# Fitting a nanobody to a Nostoc endonuclease I family protein

The site on this target, an endonuclease I family protein from Nostoc, poses a problem of mixed chemistry. Aromatic and aliphatic side chains lie among lysines, arginines and aspartates, so a binder must cover nonpolar surface while leaving nearby charges with either a partner or access to water.

Target sequence: MNTEHVWPQSKGAQKGNAKSDLHHLFPAREDINTERGNKPFDDIADTSTKKWYRNDTVQSTIPTSAIDEFSESASSKFEPREKVKGDIARAIFYFYTIYRDQAKKVEENYFQNQRQTLCKWNQQDLPDITEIERSHAIAQFQGNENPFVLDVTLAERAYCNS

Starting nanobody: QVQLQESGGGLVQAGGSLRLSCAASGRTFSLAAMGWFRQAPGKEREFVATVLLDDNSPVYADFVKGRFTLSRDNAKNMVYLQMNSLKPEDTAVYYCGALDLTASGGGPHATLYWGQGTQVTVSS

The predicted pose of the binder on its target:
């Protein structure tokens, strides 16, 4: 199976609507999903990266080209490839907003420790038409949009200006 | 491409039962979810029941209230809706829907597939 819970099941997405909410379910390679596990998202210095993932490959050495196309893993952090950073940020803001009580009950600081990084990614990588169309397609299935995709100001107002 | 074919609709008395079937064919390996939806005349399409294909955990609309059960047969790429205790307000065209979650080189996106629908009519 190629579906990743962007908010990890072990961090509060194990039960109820949170488990099946399509807005935080992304396609991923099985080995990347396993390697990410429940690691928080962050930017990782190239010298700290232990594994580099791209397409169907993995390597332990710094790539010589196309570095923005690699996802990166360190011992306690995961950095997705550049083009999906905004998508991931908005999925995490969505999950935390809708399922706050479940998330906080498991680990109060899981979101807060990532918040500034996610705010940066959201600002740097605004939603494009593909992400907006994804939100619309999912809304037809489950009845709601991801408001952080549709309103580019929402994350700043809710989480980033404090 | 994914094709969806519904069957099992028809006319039934209030309090009766029907079982809808949906067969998925084509490039189904990347489907993330399937479900049942309905549209009554003059109304917008609304979801009835959906399921993630990798964990088999159905979600139901509130109006279902335990009357409908979604089930799957993965070997045949089939999704079913068992509808019990039918009411006249359940009268609608019922659609099978499928959601393909993919990642292109640019990022995650979704493609939505629909069947042609099967009429369910519940008489009082």
């Amino acid at each position: 199976m190629n579906t990743e819970h962007v908010w990890p099941q072990s961090k509060g997405a194990q039960k109820g609507n949170a488990k099946s909410d399509l807005h935080h379910l992304f396609p991923a390679r099985e080995d990347i999903n396993t390697e990410r596990g429940n690691k928080p998202f962050d930017d990782i210095a190239d010298t700290s990266t232990k594994k580099w993932y791209r397409n169907d490959t993995v390597q332990s050495t710094i790539p010589t080209s196309a570095i923005d196309e690699f996802s990166e893993s360190a011992s306690s952090k995961f950095e997705p490839r550049e083009k999906v950073k905004g998508d991931i940020a908005r999925a995490i803001f969505y999950f935390y907003t809708i399922y706050r009580d479940q998330a906080k009950k498991v680990e109060e600081n899981y979101f807060q420790n990532q918040r500034q990084t996610l705010c940066k990614w959201n600002q740097q990588d605004l939603p494009d038409i593909t992400e907006i169309e994804r939100s619309h397609a999912i809304a037809q299935f489950q009845g709601n949009e991801n408001p952080f995709v549709l309103d580019v100001t929402l994350a700043e107002r809710a989480y980033c200006n404090s | 491409q994914v094709q969806l074919q519904e069957s099992g609709g028809g006319l039934v008395q209030a309090g009766g039962s029907l079982r809808l079937s949906c067969a998925a064919s084509g490039r189904t390996f990347s489907l993330a979810a399937m479900g049942w939806f309905r549209q009554a005349p003059g109304k917008e399409r609304e979801f009835v029941a959906t399921v993630l294909l990798d964990d088999n955990s159905p979600v139901y609309a509130d109006f279902v209230k335990g009357r409908f059960t979604l089930s799957r047969d993965n070997a045949k790429n089939m999704v079913y809706l068992q509808m019990n205790s039918l009411k006249p307000e359940d009268t609608a065209v019922y659609y099978c829907g499928a959601l393909d979650l993919t990642a292109s080189g640019g990022g995650p996106h979704a493609t939505l597939y629909w069947g042609q629908g099967t009429q369910v009519t519940v008489s009082s």

Numbering runs sequentially along each chain rather than following an antibody scheme. All structures and binding effects described here are computed, not measured.

At the start, the binder's Ala33, Phe37, Thr50, Leu99 and Leu112 gather around target Phe141. In CDR2, Leu52 rests on target Ser20, Leu22 and Leu25, and Asp55 pairs with target Lys19. CDR3 also reaches target Phe26, Arg81, Val84, Asp87 and the helix bearing Thr130 and Arg134. Each round mutates the working design, meaning the best so far, and is judged against it.

## Round 1: Gly106Leu

Gly106, in CDR3, only grazes target Lys83. The Gly106Leu variant's engagement with the target is predicted to remain steady. Leucine merely brushes target Lys83 and Asp128, apparently burying little surface, while binder Leu99 loses contact with target Leu22. The mutation is set aside.

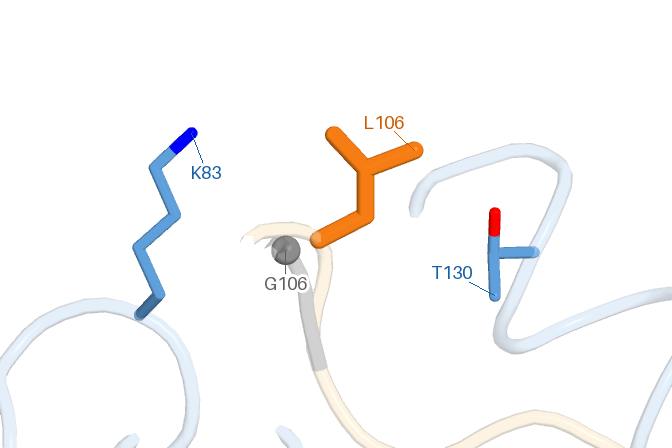
Gly106Leu near target Lys83 and Thr130, with the old residue in gray, the new in orange and target residues in blue. Dashes in these pictures mark polar contacts in a single prediction; the description keeps to bonds found in a majority of the models.

## Round 2: Gly106Ile

The same glycine beside target Lys83 becomes isoleucine. The computed effect on binding is neutral, and glycine stays. Isoleucine leans on target Thr130, binder Thr50 gains a hydrogen bond to the backbone of target Phe141, and binder Leu99 reaches target Ile138. Lost packing against target Leu22, Leu25 and Gln140 may cancel these gains.

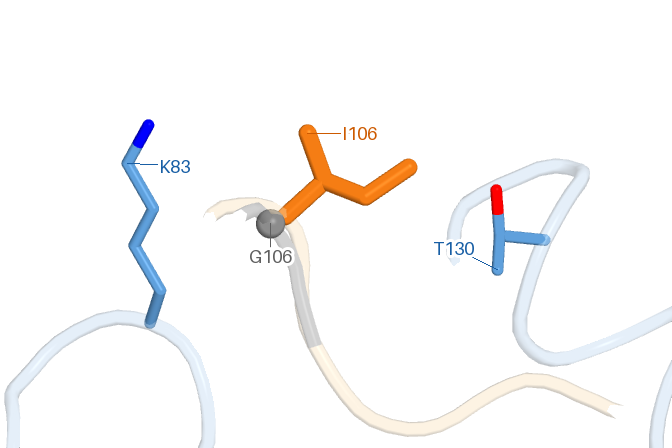
Gly106Ile with target Lys83 and Thr130.

## Round 3: Leu99His

Leu99, in CDR3, nestles against target Leu22, Ala137 and Phe141. Incorporating Leu99His is expected to reduce affinity sharply. Histidine keeps Leu22 and Phe141 but loses Ala137. Binder Phe47 and Leu101 gain contacts, but the salt bridge to target Lys19 and the packing on target Thr130 disappear. A polar ring probably suits this hydrophobic patch poorly, and leucine is retained.

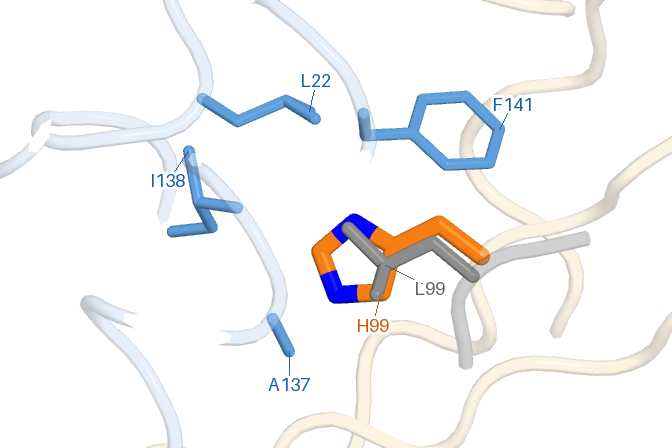
Leu99His with target Leu22, Ala137, Ile138 and Phe141.

## Round 4: Leu99Asp + Gly106Glu + Gly107Asn

Within CDR3, Leu99 occupies its hydrophobic patch, Gly106 skims target Lys83, and Gly107 skims target Arg81 and Val84. In short, predicted binding is much worse, and the set is dropped.

Glu106 forms a salt bridge and a backbone hydrogen bond with target Arg81 and touches target Met1 and Arg29. Asn107 also hydrogen-bonds to that arginine, while Asp99 retains only target Phe141. A carboxylate against nonpolar surface could outweigh the new polar bonds, though no mutation is isolated.

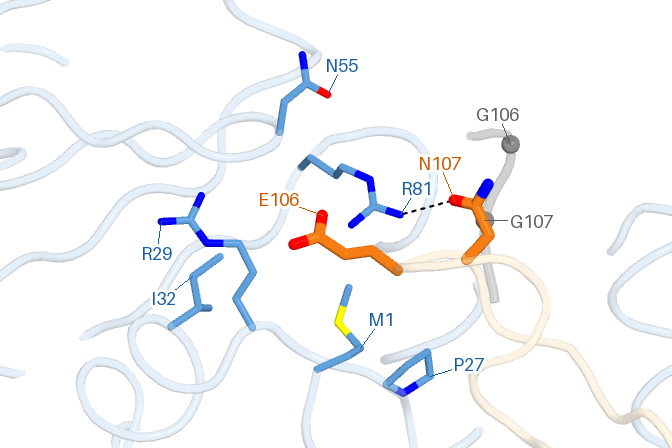
Gly106Glu + Gly107Asn near target Met1, Arg29 and Arg81, with the old binder laid onto the new pose.

## Round 5: Gly107Lys

Gly107 makes only glancing contact with target Arg81 and Val84. The Gly107Lys variant's modelled engagement intensifies, and it becomes the working design.

Lysine lies along target Lys83 and forms salt bridges with target Asp87 and Asp128. Binder Gly105 and Gly106 gain backbone hydrogen bonds to target Lys83 and Arg81, respectively. The benefit may come from filling space and steadying a glycine-rich loop. This round cannot separate those effects from charge.

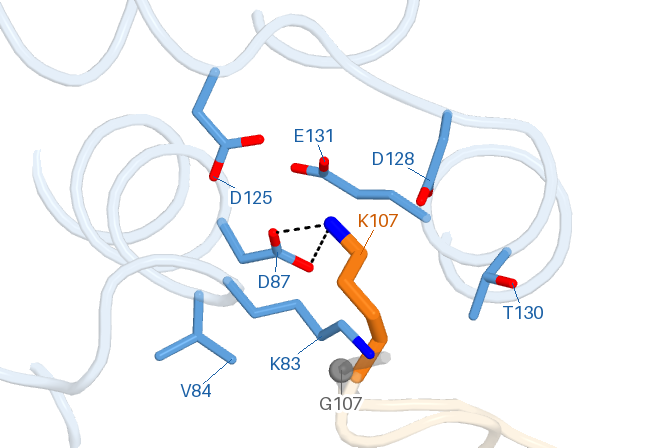
Gly107Lys among target Lys83, Val84, Asp87, Asp128 and Thr130.

## Round 6: Leu52Trp + Ala98Leu + Leu99Asp

Leu52 in CDR2 contacts target Ser20 and Leu22. In CDR3, Ala98 grazes target Phe141, and Leu99 meets target Leu22, Ala137, Ile138 and Phe141. The predicted effect on binding is a large reduction, so none is kept.

The nanobody adopts a different pose. Trp52 sits against target Thr97, Arg100, Ala158 and Tyr159, hydrogen-bonding to the last. Asp99 touches target Leu154 and pairs with target Arg157, while Leu98 has no lasting partner. Added bulk and charge plausibly spoil the original fit, but their shares are unknown.

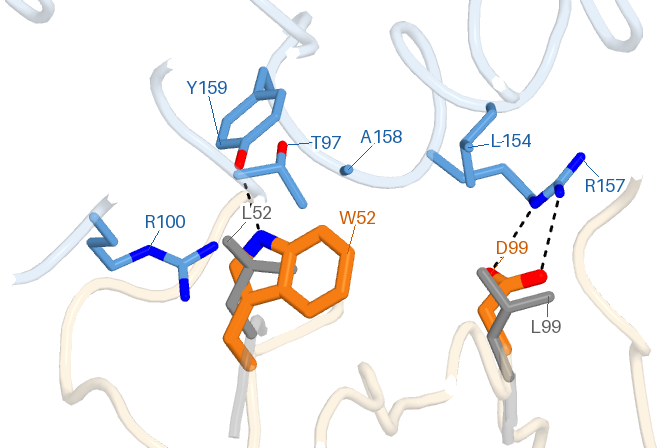
Leu52Trp + Leu99Asp near target Arg100, Leu154, Arg157 and Tyr159, with the old binder laid onto the new pose.

## Round 7: Asp55Gln

Asp55, in CDR2, currently rests against target Lys19. Incorporating Asp55Gln is not expected to alter affinity. Glutamine moves to target Ser20, with some packing gained and some lost elsewhere. A negative charge seems dispensable here, but with no improvement, aspartate stays.

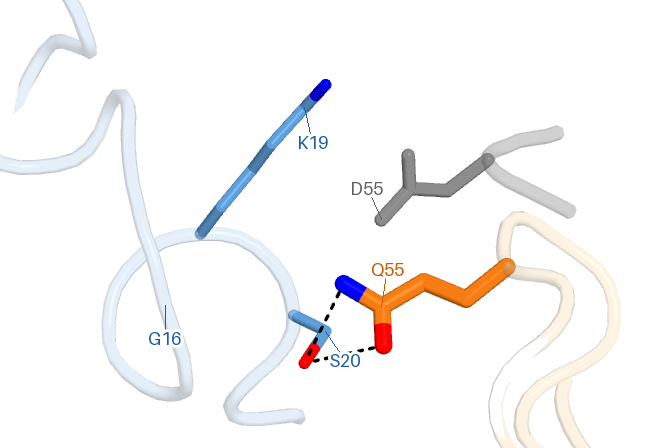
Asp55Gln with target Gly16, Lys19 and Ser20.

## Round 8: His109Tyr

His109, in CDR3, lies against target Thr130. The short version for His109Tyr is better predicted binding, and it is carried forward. Tyrosine keeps that contact and adds packing and a hydrogen bond with target Glu133, while binder Lys107 also reaches Thr130. The larger ring may cover this helix better, whether or not the hydrogen bond matters.

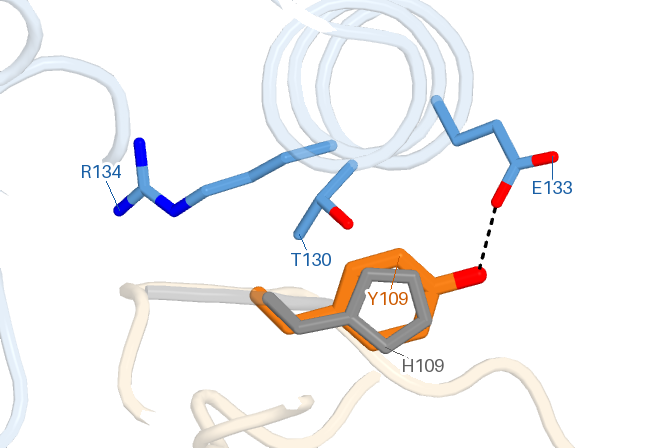
His109Tyr with target Thr130, Glu133 and Arg134.

## Round 9: Thr102Leu

Thr102, in CDR3, just reaches target Pro27. The Thr102Leu variant's engagement is predicted to fade, and it is discarded. Leucine makes the same marginal contact, so the contacts do not explain the loss.

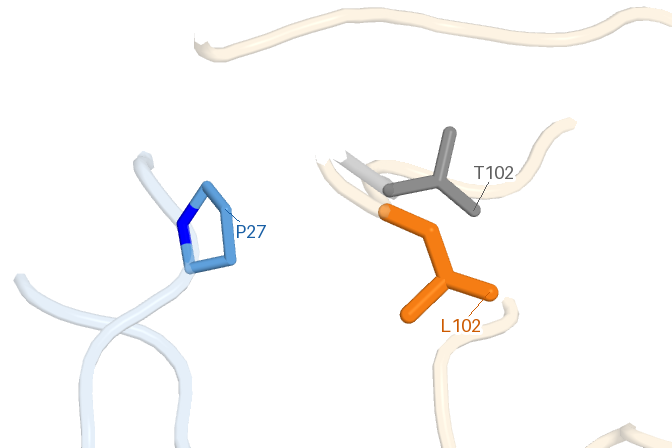
Thr102Leu beside target Pro27.

## Round 10: Ser57Asp + Thr102Ser + Pro108Phe

Ser57 in CDR2 has no consistent target partner. In CDR3, Thr102 grazes target Pro27, and Pro108 touches target Phe26 and Arg134. The computed effect on binding is an improvement, and all three enter the working design.

Phe108 spreads across target Phe26, Pro27, Val84 and Asp87, whereas Asp57 and Ser102 add no contacts. Packing on target Leu22 and Leu25 and the salt bridge to target Lys19 return, while hydrogen bonds to target Ser20 and Phe141 go. An aromatic ring covering a largely nonpolar patch is a plausible explanation, but it is not tested alone.

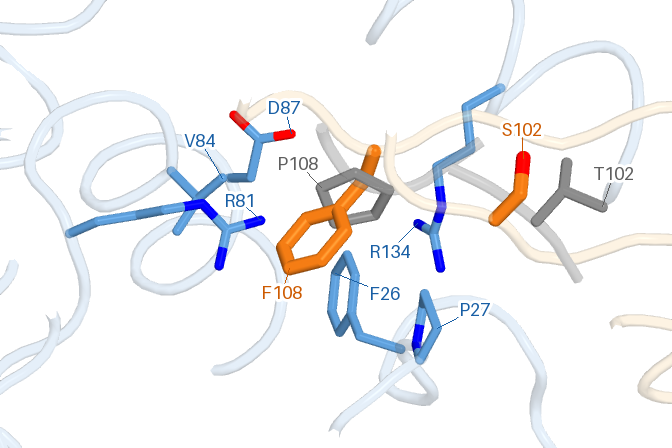
Pro108Phe + Thr102Ser near target Phe26, Pro27, Val84 and Asp87.

## Round 11: Gly105Asn

Gly105, in CDR3, makes a backbone hydrogen bond to target Lys83. Incorporating Gly105Asn leaves predicted affinity about the same. Asparagine preserves the bond, which presumably needs no particular side chain. Glycine remains in place.

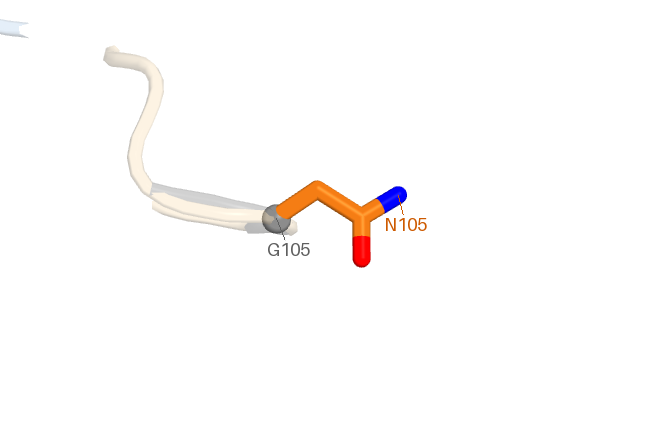
Gly105Asn, with no target residue close enough to be drawn.

## Round 12: Leu99Pro

Binder Leu99 again sits against target Leu22, Ala137 and Phe141. In brief, modelled binding is worse with Leu99Pro, and leucine stays. Proline loses Ala137, as histidine and aspartate do. Nonpolar character alone seems insufficient without leucine's reach, and proline may also constrain the backbone.

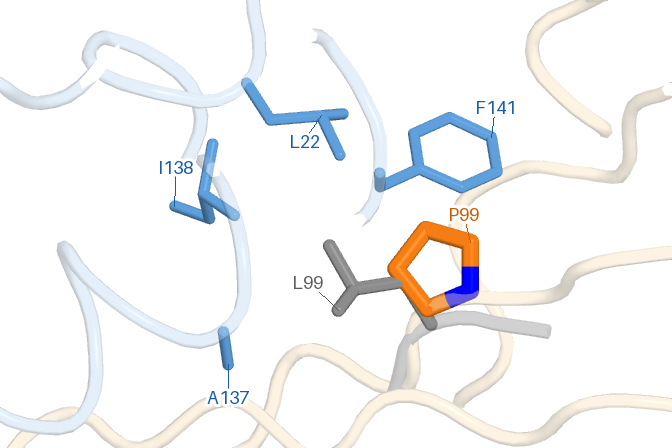
Leu99Pro with target Leu22, Ala137, Ile138 and Phe141.

## Round 13: Ala98Val + Gly106Trp + Ala110Gln

In CDR3, Ala98 brushes target Phe141, Gly106 makes a backbone hydrogen bond to target Arg81, and Ala110 touches target Arg134. This variant's computed engagement weakens, and it is not adopted.

Val98 adds nothing, Trp106 lies on target Lys83, and Gln110 spans target Glu133, Arg134 and Ala137. Binder Leu31 gains packing, while binder Leu99 and Leu101 lose some. The backbone hydrogen bonds to target Arg81 and Lys83 vanish, suggesting that the combined bulk unseats the loop.

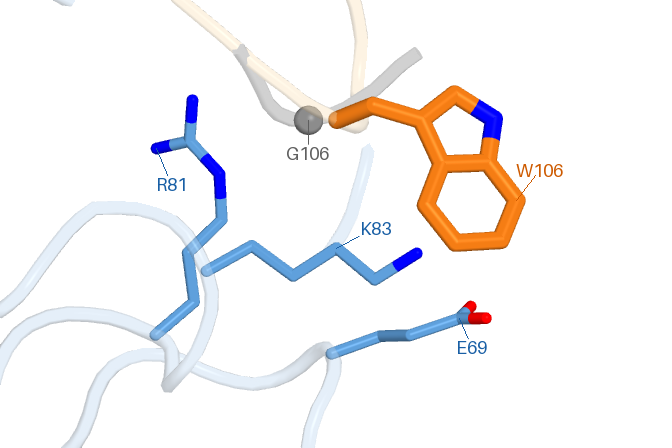
Gly106Trp with target Glu69, Arg81 and Lys83.

## Round 14: Tyr109Phe

By now binder Tyr109 contacts only target Thr130. The predicted effect of Tyr109Phe on binding is neutral, and tyrosine is kept. Phenylalanine makes the same contact, which suggests that the earlier gain over histidine owes more to the ring than to its hydroxyl.

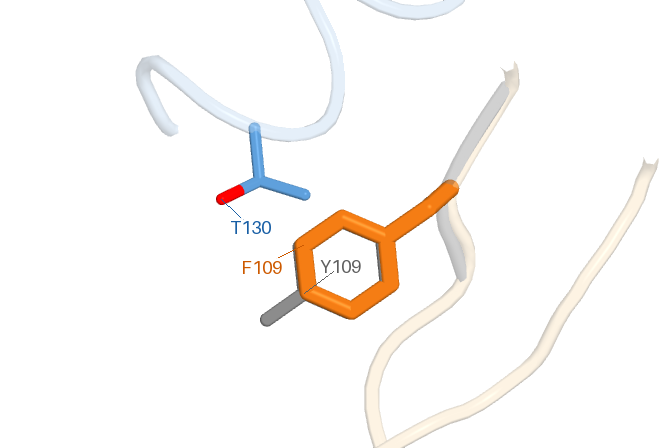
Tyr109Phe beside target Thr130.

## Round 15: Lys107Leu

Binder Lys107 pairs with target Asp128 and touches target Thr130. Incorporating Lys107Leu is expected to leave affinity unchanged, so lysine stays. Leucine gives up the salt bridge but fits against target Lys83 and Thr130. Either filling the space matters more than charge, or the new packing compensates for the lost pair.

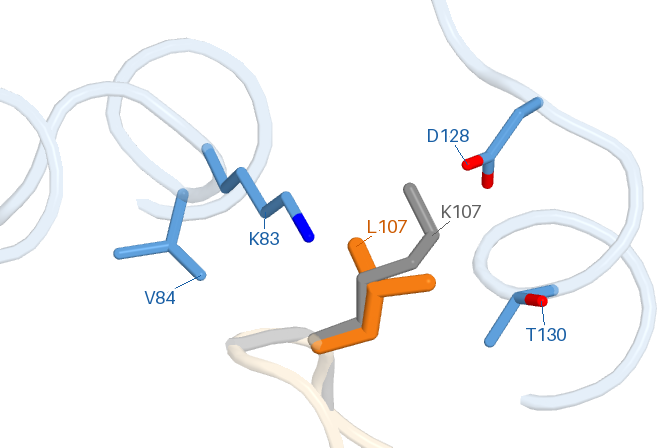
Lys107Leu with target Lys83, Val84, Asp128 and Thr130.

## Round 16: Phe29Ser

Phe29, in CDR1, has no sustained contact with the target. The short version for Phe29Ser is no predicted change in binding. Serine finds no partner either, which probably explains the result, and it is not carried forward.

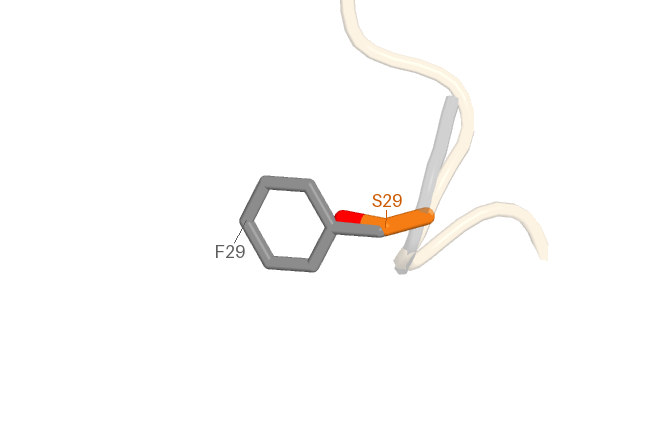
Phe29Ser, with no target residue near enough to show.

## Round 17: Gly35Arg + Asp54Asn + Phe108Tyr

Gly35 in CDR1 skims target Phe141, Asp54 in CDR2 skims target Thr3, and Phe108 in CDR3 covers target Phe26, Pro27, Val84 and Asp87. The variant's engagement is predicted to fade, and the set is dropped.

Asn54 and Tyr108 keep their predecessors' contacts. Arg35 presses on target Phe141 and Gln142, while binder Phe37 and Thr50 lose hold of Phe141 and binder Leu99 gains target Ile138. Arginine may crowd this cluster, although a cost from the other mutations cannot be excluded.

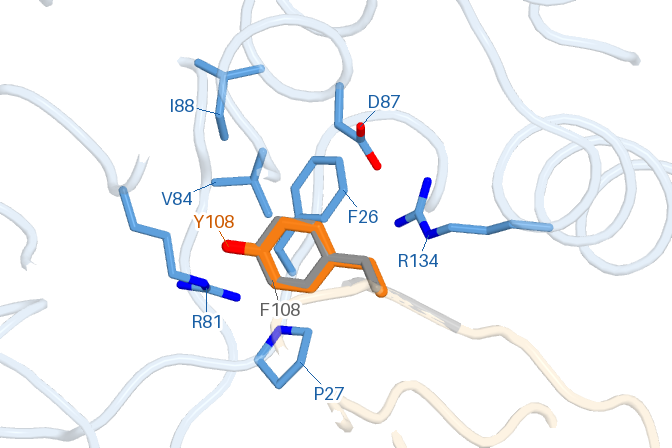
Phe108Tyr near target Phe26, Pro27, Val84 and Asp87.

## Round 18: Leu31Ile

Leu31, in CDR1, makes no persistent target contact. The modelled effect of Leu31Ile on binding is neutral, and leucine stays. Isoleucine is equally uninvolved, and binder Lys107 slips off target Thr130 at no apparent cost.

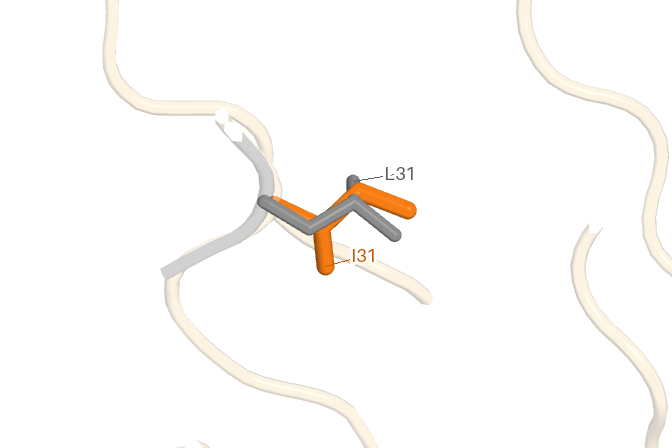
Leu31Ile, with no target residue within drawing distance.

## The design and the site

The best design carries Ser57Asp + Thr102Ser + Gly107Lys + Pro108Phe + His109Tyr. Its predicted binding is far better than the starting nanobody's, and its interface is modelled with confidence.

Final sequence: QVQLQESGGGLVQAGGSLRLSCAASGRTFSLAAMGWFRQAPGKEREFVATVLLDDNDPVYADFVKGRFTLSRDNAKNMVYLQMNSLKPEDTAVYYCGALDLSASGGKFYATLYWGQGTQVTVSS

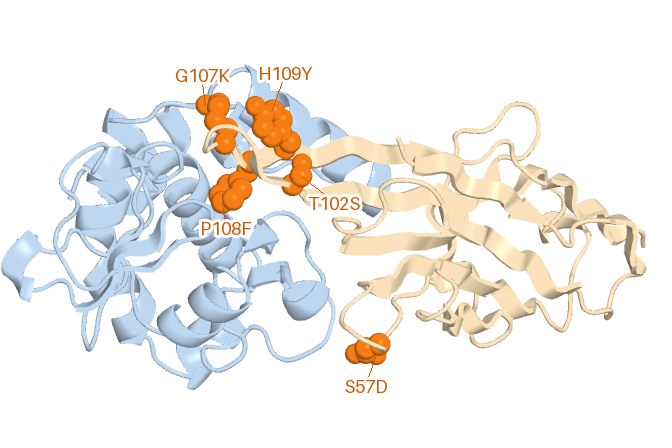
The whole final complex, with the target in pale blue, the binder in pale orange and side chains that differ from the start as orange spheres.

The predictions favor an intact cluster of binder Ala33, Phe37, Thr50, Leu99 and Leu112 around target Phe141, with binder Leu52 covering target Leu22 and Leu25. Leucine, which also reaches target Ala137, is the preferred residue among those tried at position 99.

Further along CDR3, they favor a substantial side chain at 107, either lysine or leucine, and tyrosine or phenylalanine at 109 against target Thr130. Phenylalanine at 108, over target Phe26, Pro27 and Val84, is supported as part of a combination. Glycines at 105 and 106 suffice for the backbone hydrogen bonds to target Lys83 and Arg81.

The predictions argue against polar residues or proline at binder position 99, leucine at 102, and the combinations that add bulk around target Phe141. New salt bridges do not appear to rescue a design that gives up its hydrophobic fit.